# Side-chain swaps in a minibinder for the AP complex sigma subunit

A protein surface that mixes hydrocarbon with charge poses two problems at once: a binder has to cover the oily groups while leaving the charged ones either water or a partner. This site on the eukaryotic AP complex subunit sigma was such a surface, and the binder was an 82-residue pair of helices.

Target sequence: MIKGILIVNNHGKPRIVKFYEHVPDAEQQAVIRDIYTQVSKRPDTLCNFLEGTVRYWGNGVKLIYRHYATLYFVFAVDKQESDLGILDLIQVFVETLDKIFENVCELDLIFHSDKVHYALDEIVMGGMVLETNINEVLTAVNEMNRLDSVSSRRSLQSTIKK

Starting binder: SRLEREMRQLFQIFQAVRRAQRRWERRMVEQMARLVRAAQRGSDAARREFERLDRIWDAVDPQFEAILATLMARILAIDDQL

Co-folded model of the target and the binder:
Amino acid sequence: MIKGILIVNNHGKPRIVKFYEHVPDAEQQAVIRDIYTQVSKRPDTLCNFLEGTVRYWGNGVKLIYRHYATLYFVFAVDKQESDLGILDLIQVFVETLDKIFENVCELDLIFHSDKVHYALDEIVMGGMVLETNINEVLTAVNEMNRLDSVSSRRSLQSTIKK
Amino acid sequence: SRLEREMRQLFQIFQAVRRAQRRWERRMVEQMARLVRAAQRGSDAARREFERLDRIWDAVDPQFEAILATLMARILAIDDQL
Repeated sequence: MIKGILIVNNHGKPRIVKFYEHVPDAEQQAVIRDIYTQVSKRPDTLCNFLEGTVRYWGNGVKLIYRHYATLYFVFAVDKQESDLGILDLIQVFVETLDKIFENVCELDLIFHSDKVHYALDEIVMGGMVLETNINEVLTAVNEMNRLDSVSSRRSLQSTIKK
Repeated sequence: SRLEREMRQLFQIFQAVRRAQRRWERRMVEQMARLVRAAQRGSDAARREFERLDRIWDAVDPQFEAILATLMARILAIDDQL
């Protein structure tokens, strides 16, 4: 089960917060700060998972995360969830946002947080993974995109070299 | 509030610049695709023109990114005050 999902910036300011269990309001800020402290102290070259050190949850919860420029995407999950499965899920979520916003940035999370939550709800509901196929997620959010211009340029660069 | 209104106005400008960048990129890709087809048919002139447009892209892209980065920094500074 996924216990919570957090997107925080490089300074620890939350941009998206979703808990899939009740966390009292008084505890939420402590949980967010604890998660940020644990993930932000690690060099980008280390592996992207941490076992067992959010004080509120104790030993039953692990943190699995990816760092994308100014944002940490962090999933707090129990031991039933596969580390690699959750890393893949983070990738699906980020790629979904990239398609929706055509190269997602921190401002999109601030000004369009409802759309981000809508996309997240197509992937995860009640702490349960619903969908892992990016095309099915994009169809569900009514966002089907062709290859973007940067990817098209790189393909053309490769073609012309032949 | 006044800060929130300023933030939204700056974001509207940010979005307008980002839309202009994307329109420019689409036009560039369309031209470059035509040049690849001509170069595949043996046109050395088309190959050289593709390389010229590729250099223009490398020169222009940082200008868009600098403007967007400046706007983002201003918006985030206001957000930190809220």

All structures here were predicted, and every binding outcome was computed from them rather than measured. Each round made one or two swaps in the reference, meaning the best design so far.

## Round 1: M32F

The M32F variant was expected to bind about as well as the starting design, which remained the reference. On the binder's first helix, M32 had grazed target R153 and L156. Phenylalanine rested against R153, but that fuller contact brought no evident benefit.

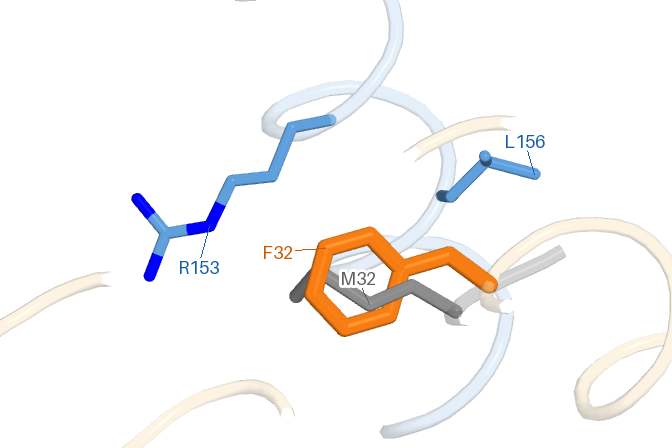
M32F beside target R153 and L156, with the old side chain gray, the new one orange and target residues blue. Only one of the repeated predictions is pictured each time, with dashes for its possible hydrogen bonds; the description keeps to bonds found in a majority of the models.

## Round 2: F11H and R37A

The binder bearing F11H and R37A was predicted to stick better, and it became the reference. On helix 1, F11 had touched target L107, F111 and H112, whereas the smaller, more polar histidine kept only F111. Position 37 had no lasting contact before or after.

Elsewhere, binder Q40 gained a hydrogen bond to the backbone of target T159, and binder R47 settled against target I160. These additions may explain the gain, though neither swap could be credited alone.

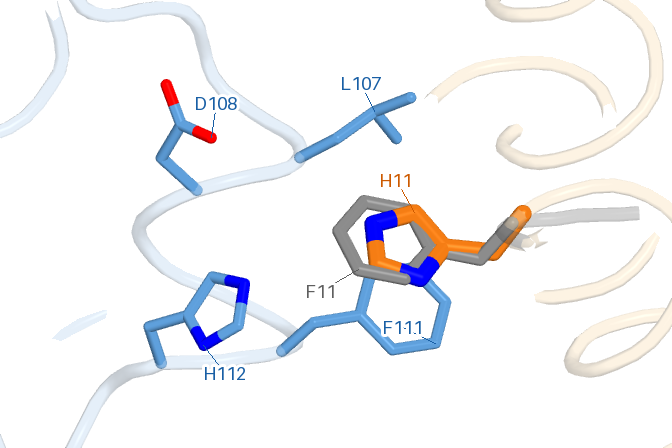
F11H beside target L107, D108, F111 and H112.

## Round 3: A33R and M72E

For the A33R and M72E variant, predicted binding stayed about the same, so neither swap was kept. On helix 1, arginine lay against target L156 as alanine had. On helix 2, glutamate retained methionine's contact with target L107 but lost C105. Both charged side chains have hydrocarbon stems, which may have let them stand in for nonpolar ones.

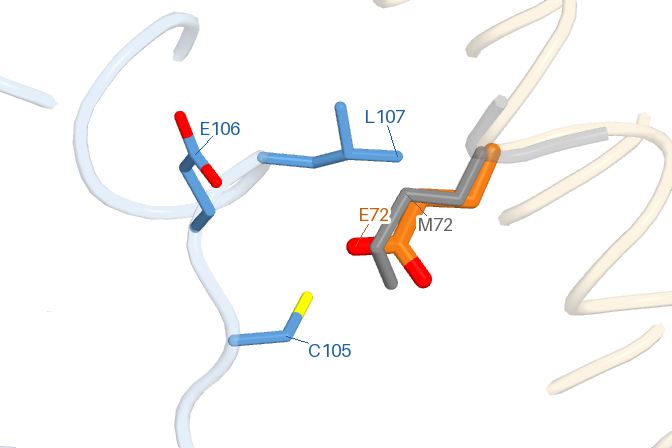
M72E beside target C105, E106 and L107.

## Round 4: F50L

Modelled engagement of the target by the F50L variant was essentially unchanged, and the reference stood. F50, on helix 2, had spanned target L156, Q157 and I160, while leucine reached only I160. On helix 1, binder A33, V36 and A39 also lost their respective contacts with target L156, T159 and I160, suggesting that this patch tolerated looser packing.

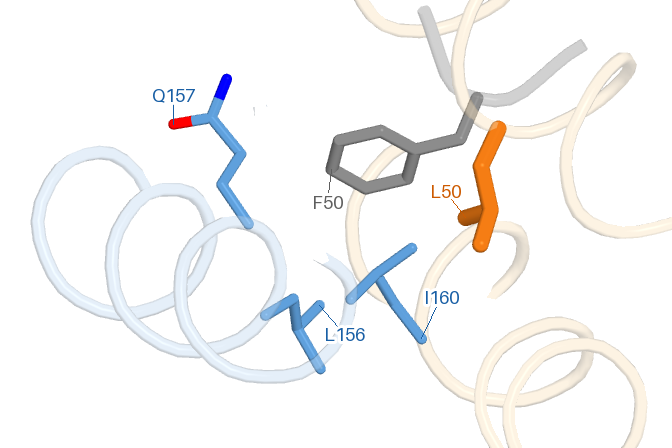
F50L beside target L156, Q157 and I160.

## Round 5: Q21R

The Q21R variant was expected to bind more tightly and became the reference. Neither side chain at this helix 1 position touched the target consistently, but binder R18 gained a hydrogen bond to the backbone of target N103. The benefit may have been indirect, perhaps through attraction to the target's acidic residues.

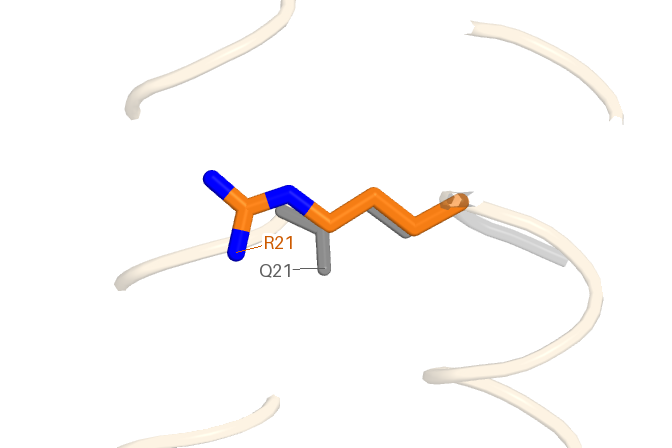
Q21R, with no target residue near enough to draw.

## Round 6: E25Q and M72T

The binder bearing E25Q and M72T was predicted to stick about as well as the reference and was set aside. On helix 1, glutamine preserved glutamate's contact with target S149. The short threonine reached target L107 but not C105. Binder D80 gained a salt bridge to target K13 while binder R18 lost its bond to target N103, changes that may have offset each other.

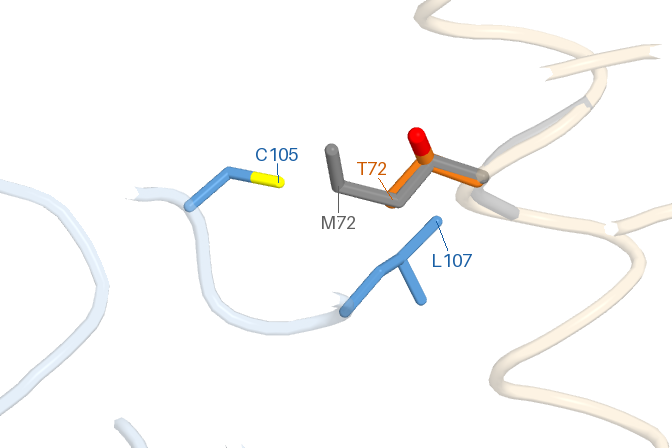
M72T beside target C105 and L107.

## Round 7: A16G and E25Q

For the A16G and E25Q variant, computed binding held roughly level, leaving the reference in place. Position 16, on helix 1, made no stable target contact with either residue. Q25 now only brushed target S149 and V150, so close packing there appeared dispensable.

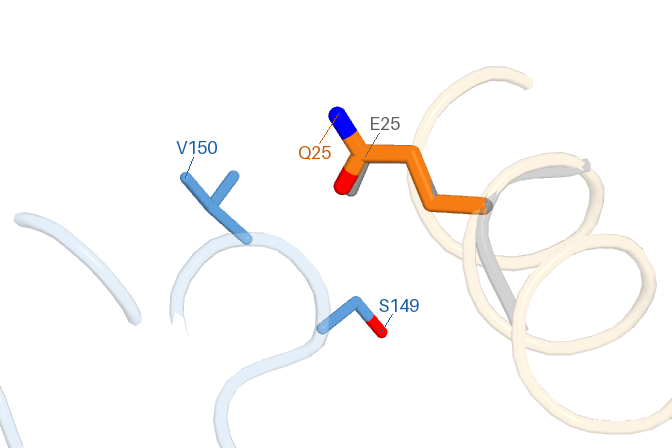
E25Q beside target S149 and V150.

## Round 8: A16G and M72T

Predicted engagement by the A16G and M72T variant waned, and the pair was dropped. G16 again had no regular partner, T72 again missed target C105, and binder E25 slipped off target S149. Each swap had been tolerated alongside E25Q. Glycine and threonine both favor helices less than the residues they replaced, so two small costs may have added up.

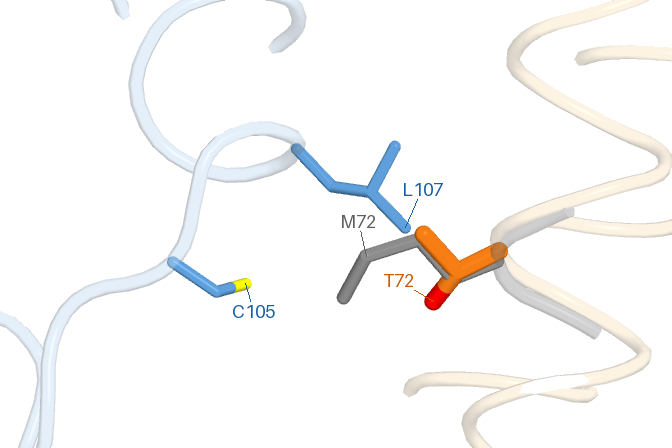
M72T beside target C105 and L107.

## Round 9: Q15H and V29Q

The Q15H and V29Q variant was expected to bind far less tightly than the reference and was discarded. On helix 1, binder Q15 had skimmed target D108 and H112, and histidine lost even that. Q29 met target S149 and S152 as valine had, while binder R18 lost its bond to target N103. These modest changes did not explain so large a drop, although partly burying a polar amide could have contributed.

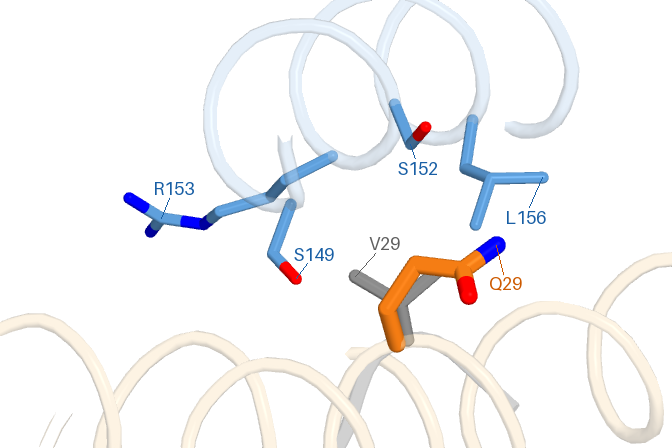
V29Q beside target S149, S152, R153 and L156.

## Round 10: E25D and I75L

The binder bearing E25D and I75L was predicted to stick much worse, so the reference stayed. The shorter aspartate scarcely reached target S149. On helix 2, I75 had contacted both target L107 and F111, but leucine kept only L107. A salt bridge gained between binder D80 and target K13 did not compensate. Both swaps preserved chemical class, which suggested that length or branching mattered.

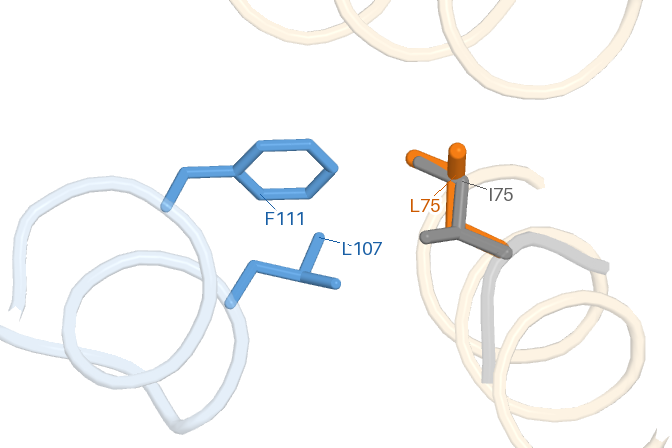
I75L beside target L107 and F111.

## Round 11: R18H and F50I

For the R18H and F50I variant, predicted binding deteriorated sharply, and neither swap was kept. The binder could not be placed reliably, so its new contacts were unknown.

In the reference, R18 on helix 1 had formed a salt bridge with target D108 and a hydrogen bond to the N103 backbone, while binder F50 had covered target L156, Q157 and I160. Histidine is shorter than arginine and mostly neutral, and isoleucine lacks the ring's breadth. The earlier tolerance of F50L pointed toward R18H without isolating it.

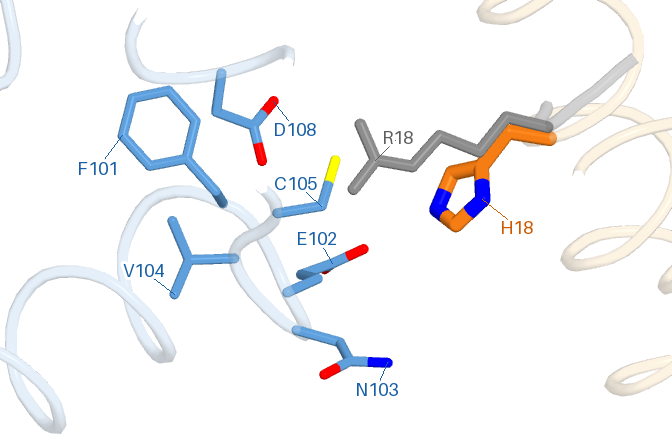
R18H with target F101, E102, N103, V104, C105 and D108.

## Round 12: E51Y and F64Y

Modelled engagement by the E51Y and F64Y variant intensified, and both helix 2 swaps entered the reference. E51 had lacked a consistent partner, whereas tyrosine lay against target I160. Position 64 made no sustained contact in either form. A ring covering the oily isoleucine was a plausible source of the gain, but the swaps were never tested separately.

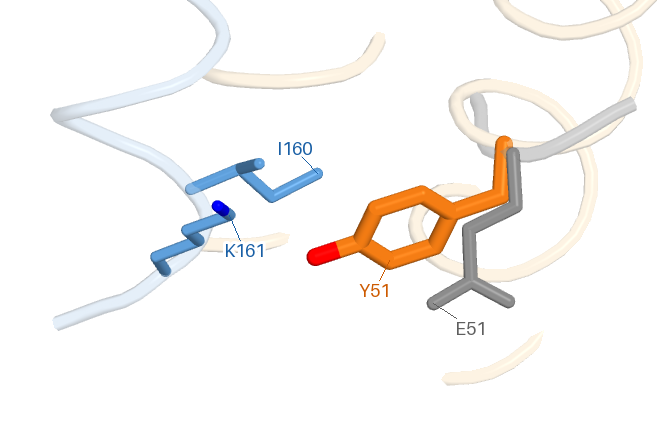
E51Y beside target I160 and K161.

## Round 13: Y51F and L76V

The Y51F and L76V variant was expected to bind much more weakly than the reference and was rejected. Phenylalanine maintained the contact with target I160. On helix 2, L76 had pressed against target E106 and L107, but the shorter valine only grazed them, along with target R15 and I110.

Binder E25 also left target S149, and binder Q40 lost its bond to target T159. Reduced reach at position 76 was a likely cause, though the missing tyrosine hydroxyl could not be excluded.

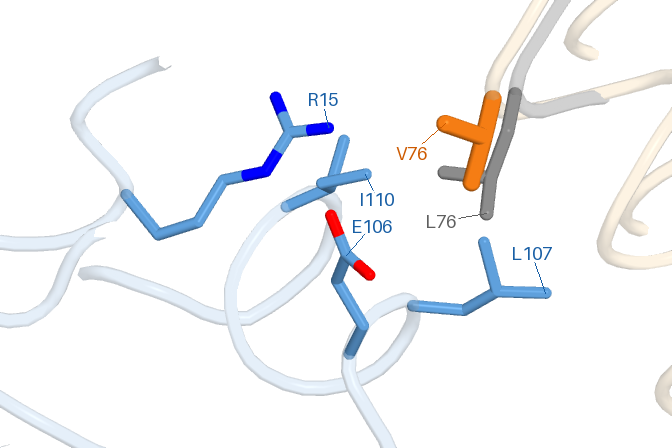
L76V beside target R15, E106, L107 and I110.

## Round 14: M32R

The binder bearing M32R was predicted to stick far worse, so methionine stayed. Its light contacts with target R153 and L156 disappeared, binder E25 lost target S149, and binder V29 lost target S149 and S152. Since neutral phenylalanine had been tolerated here, repulsion from target R153 was a likelier explanation than bulk.

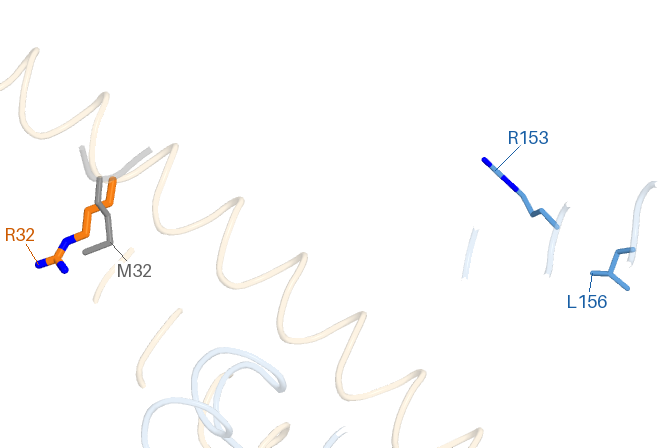
M32R beside target R153 and L156.

## Round 15: D54Q and W57E

For the D54Q and W57E variant, computed binding fell steeply, and the reference was retained. On helix 2, D54 had held target R153 through a salt bridge and a backbone hydrogen bond, and had also hydrogen-bonded to target Q157. Binder W57 had lain against target S149 and R153.

Neither replacement kept a stable contact. The binder shifted, and its E25 and V29 lost their serine partners. Removing both the charge and the ring that met target R153 probably dismantled an anchor.

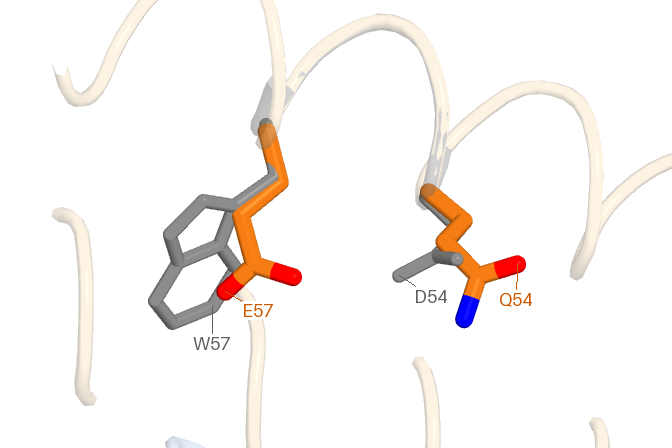
D54Q and W57E, with the old binder overlaid on the new pose and no target residue near enough to draw.

## Round 16: D58E and M72E

Predicted engagement by the D58E and M72E variant weakened, and the swaps were not adopted. On helix 2, E58 preserved the salt bridge to target R153, but binder D54 lost its backbone hydrogen bond to that arginine and its packing against target Q157. Binder E72 kept target L107, lost C105 and sat near the like-charged E106. M72E had been tolerated with A33R, so the cost could have come from this closer approach of charges, the longer acid at 58, or both.

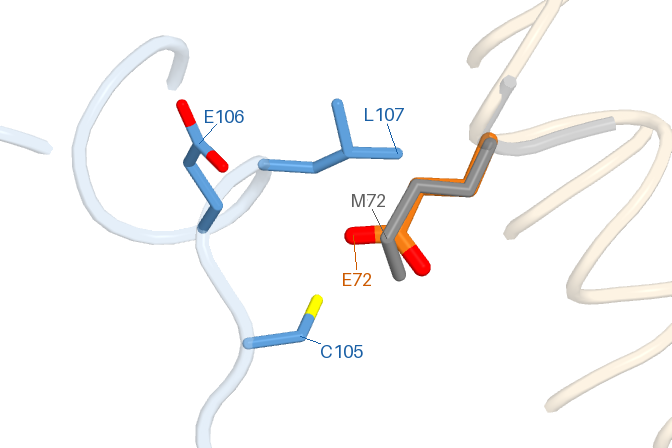
M72E beside target C105, E106 and L107.

## The design with F11H, Q21R, R37A, E51Y and F64Y

The best design overall came from round 12. It was predicted to bind far better than the start, with a confidently modelled interface in which binder H11 touched target L107 as well as F111.

Final binder: SRLEREMRQLHQIFQAVRRARRRWERRMVEQMARLVAAAQRGSDAARREFYRLDRIWDAVDPQYEAILATLMARILAIDDQL

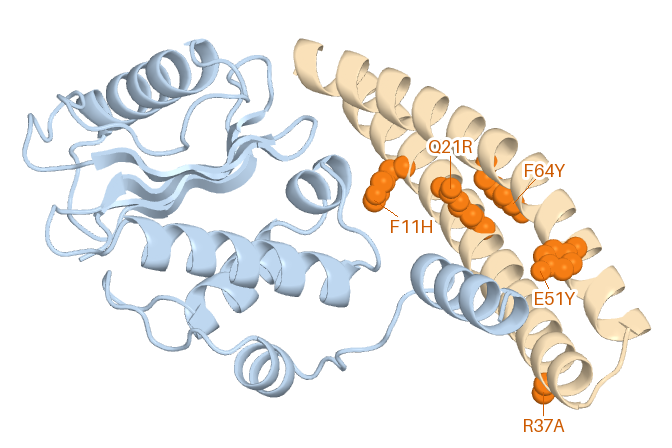
The whole final complex, with the target pale blue, the binder pale orange and side chains that differ from the start as orange spheres.

## What this target wants from a binder

The predictions favored keeping two contact regions intact and making changes at their edges. In one, binder M7, H11, F14, M72, I75 and L76 covered the patch around target L107 and F111 with mostly nonpolar side chains. Complementary charges surrounded it: binder R18 with target D108, binder R22 with target E102, and binder D79 with target K13 and R15.

In the other, the binder's acidic D54 and D58 and aromatic W57 enclosed target R153. Binder V29, A33, V36, A39, F50 and Y51 supplied hydrocarbon and rings along the target helix from S149 to I160.

The predictions most directly disfavored arginine at binder position 32. Paired swaps also argued, less conclusively, against shortening R18 or L76, reshaping I75, making V29 polar, replacing D54 and W57 together, or accumulating residues that weaken helices.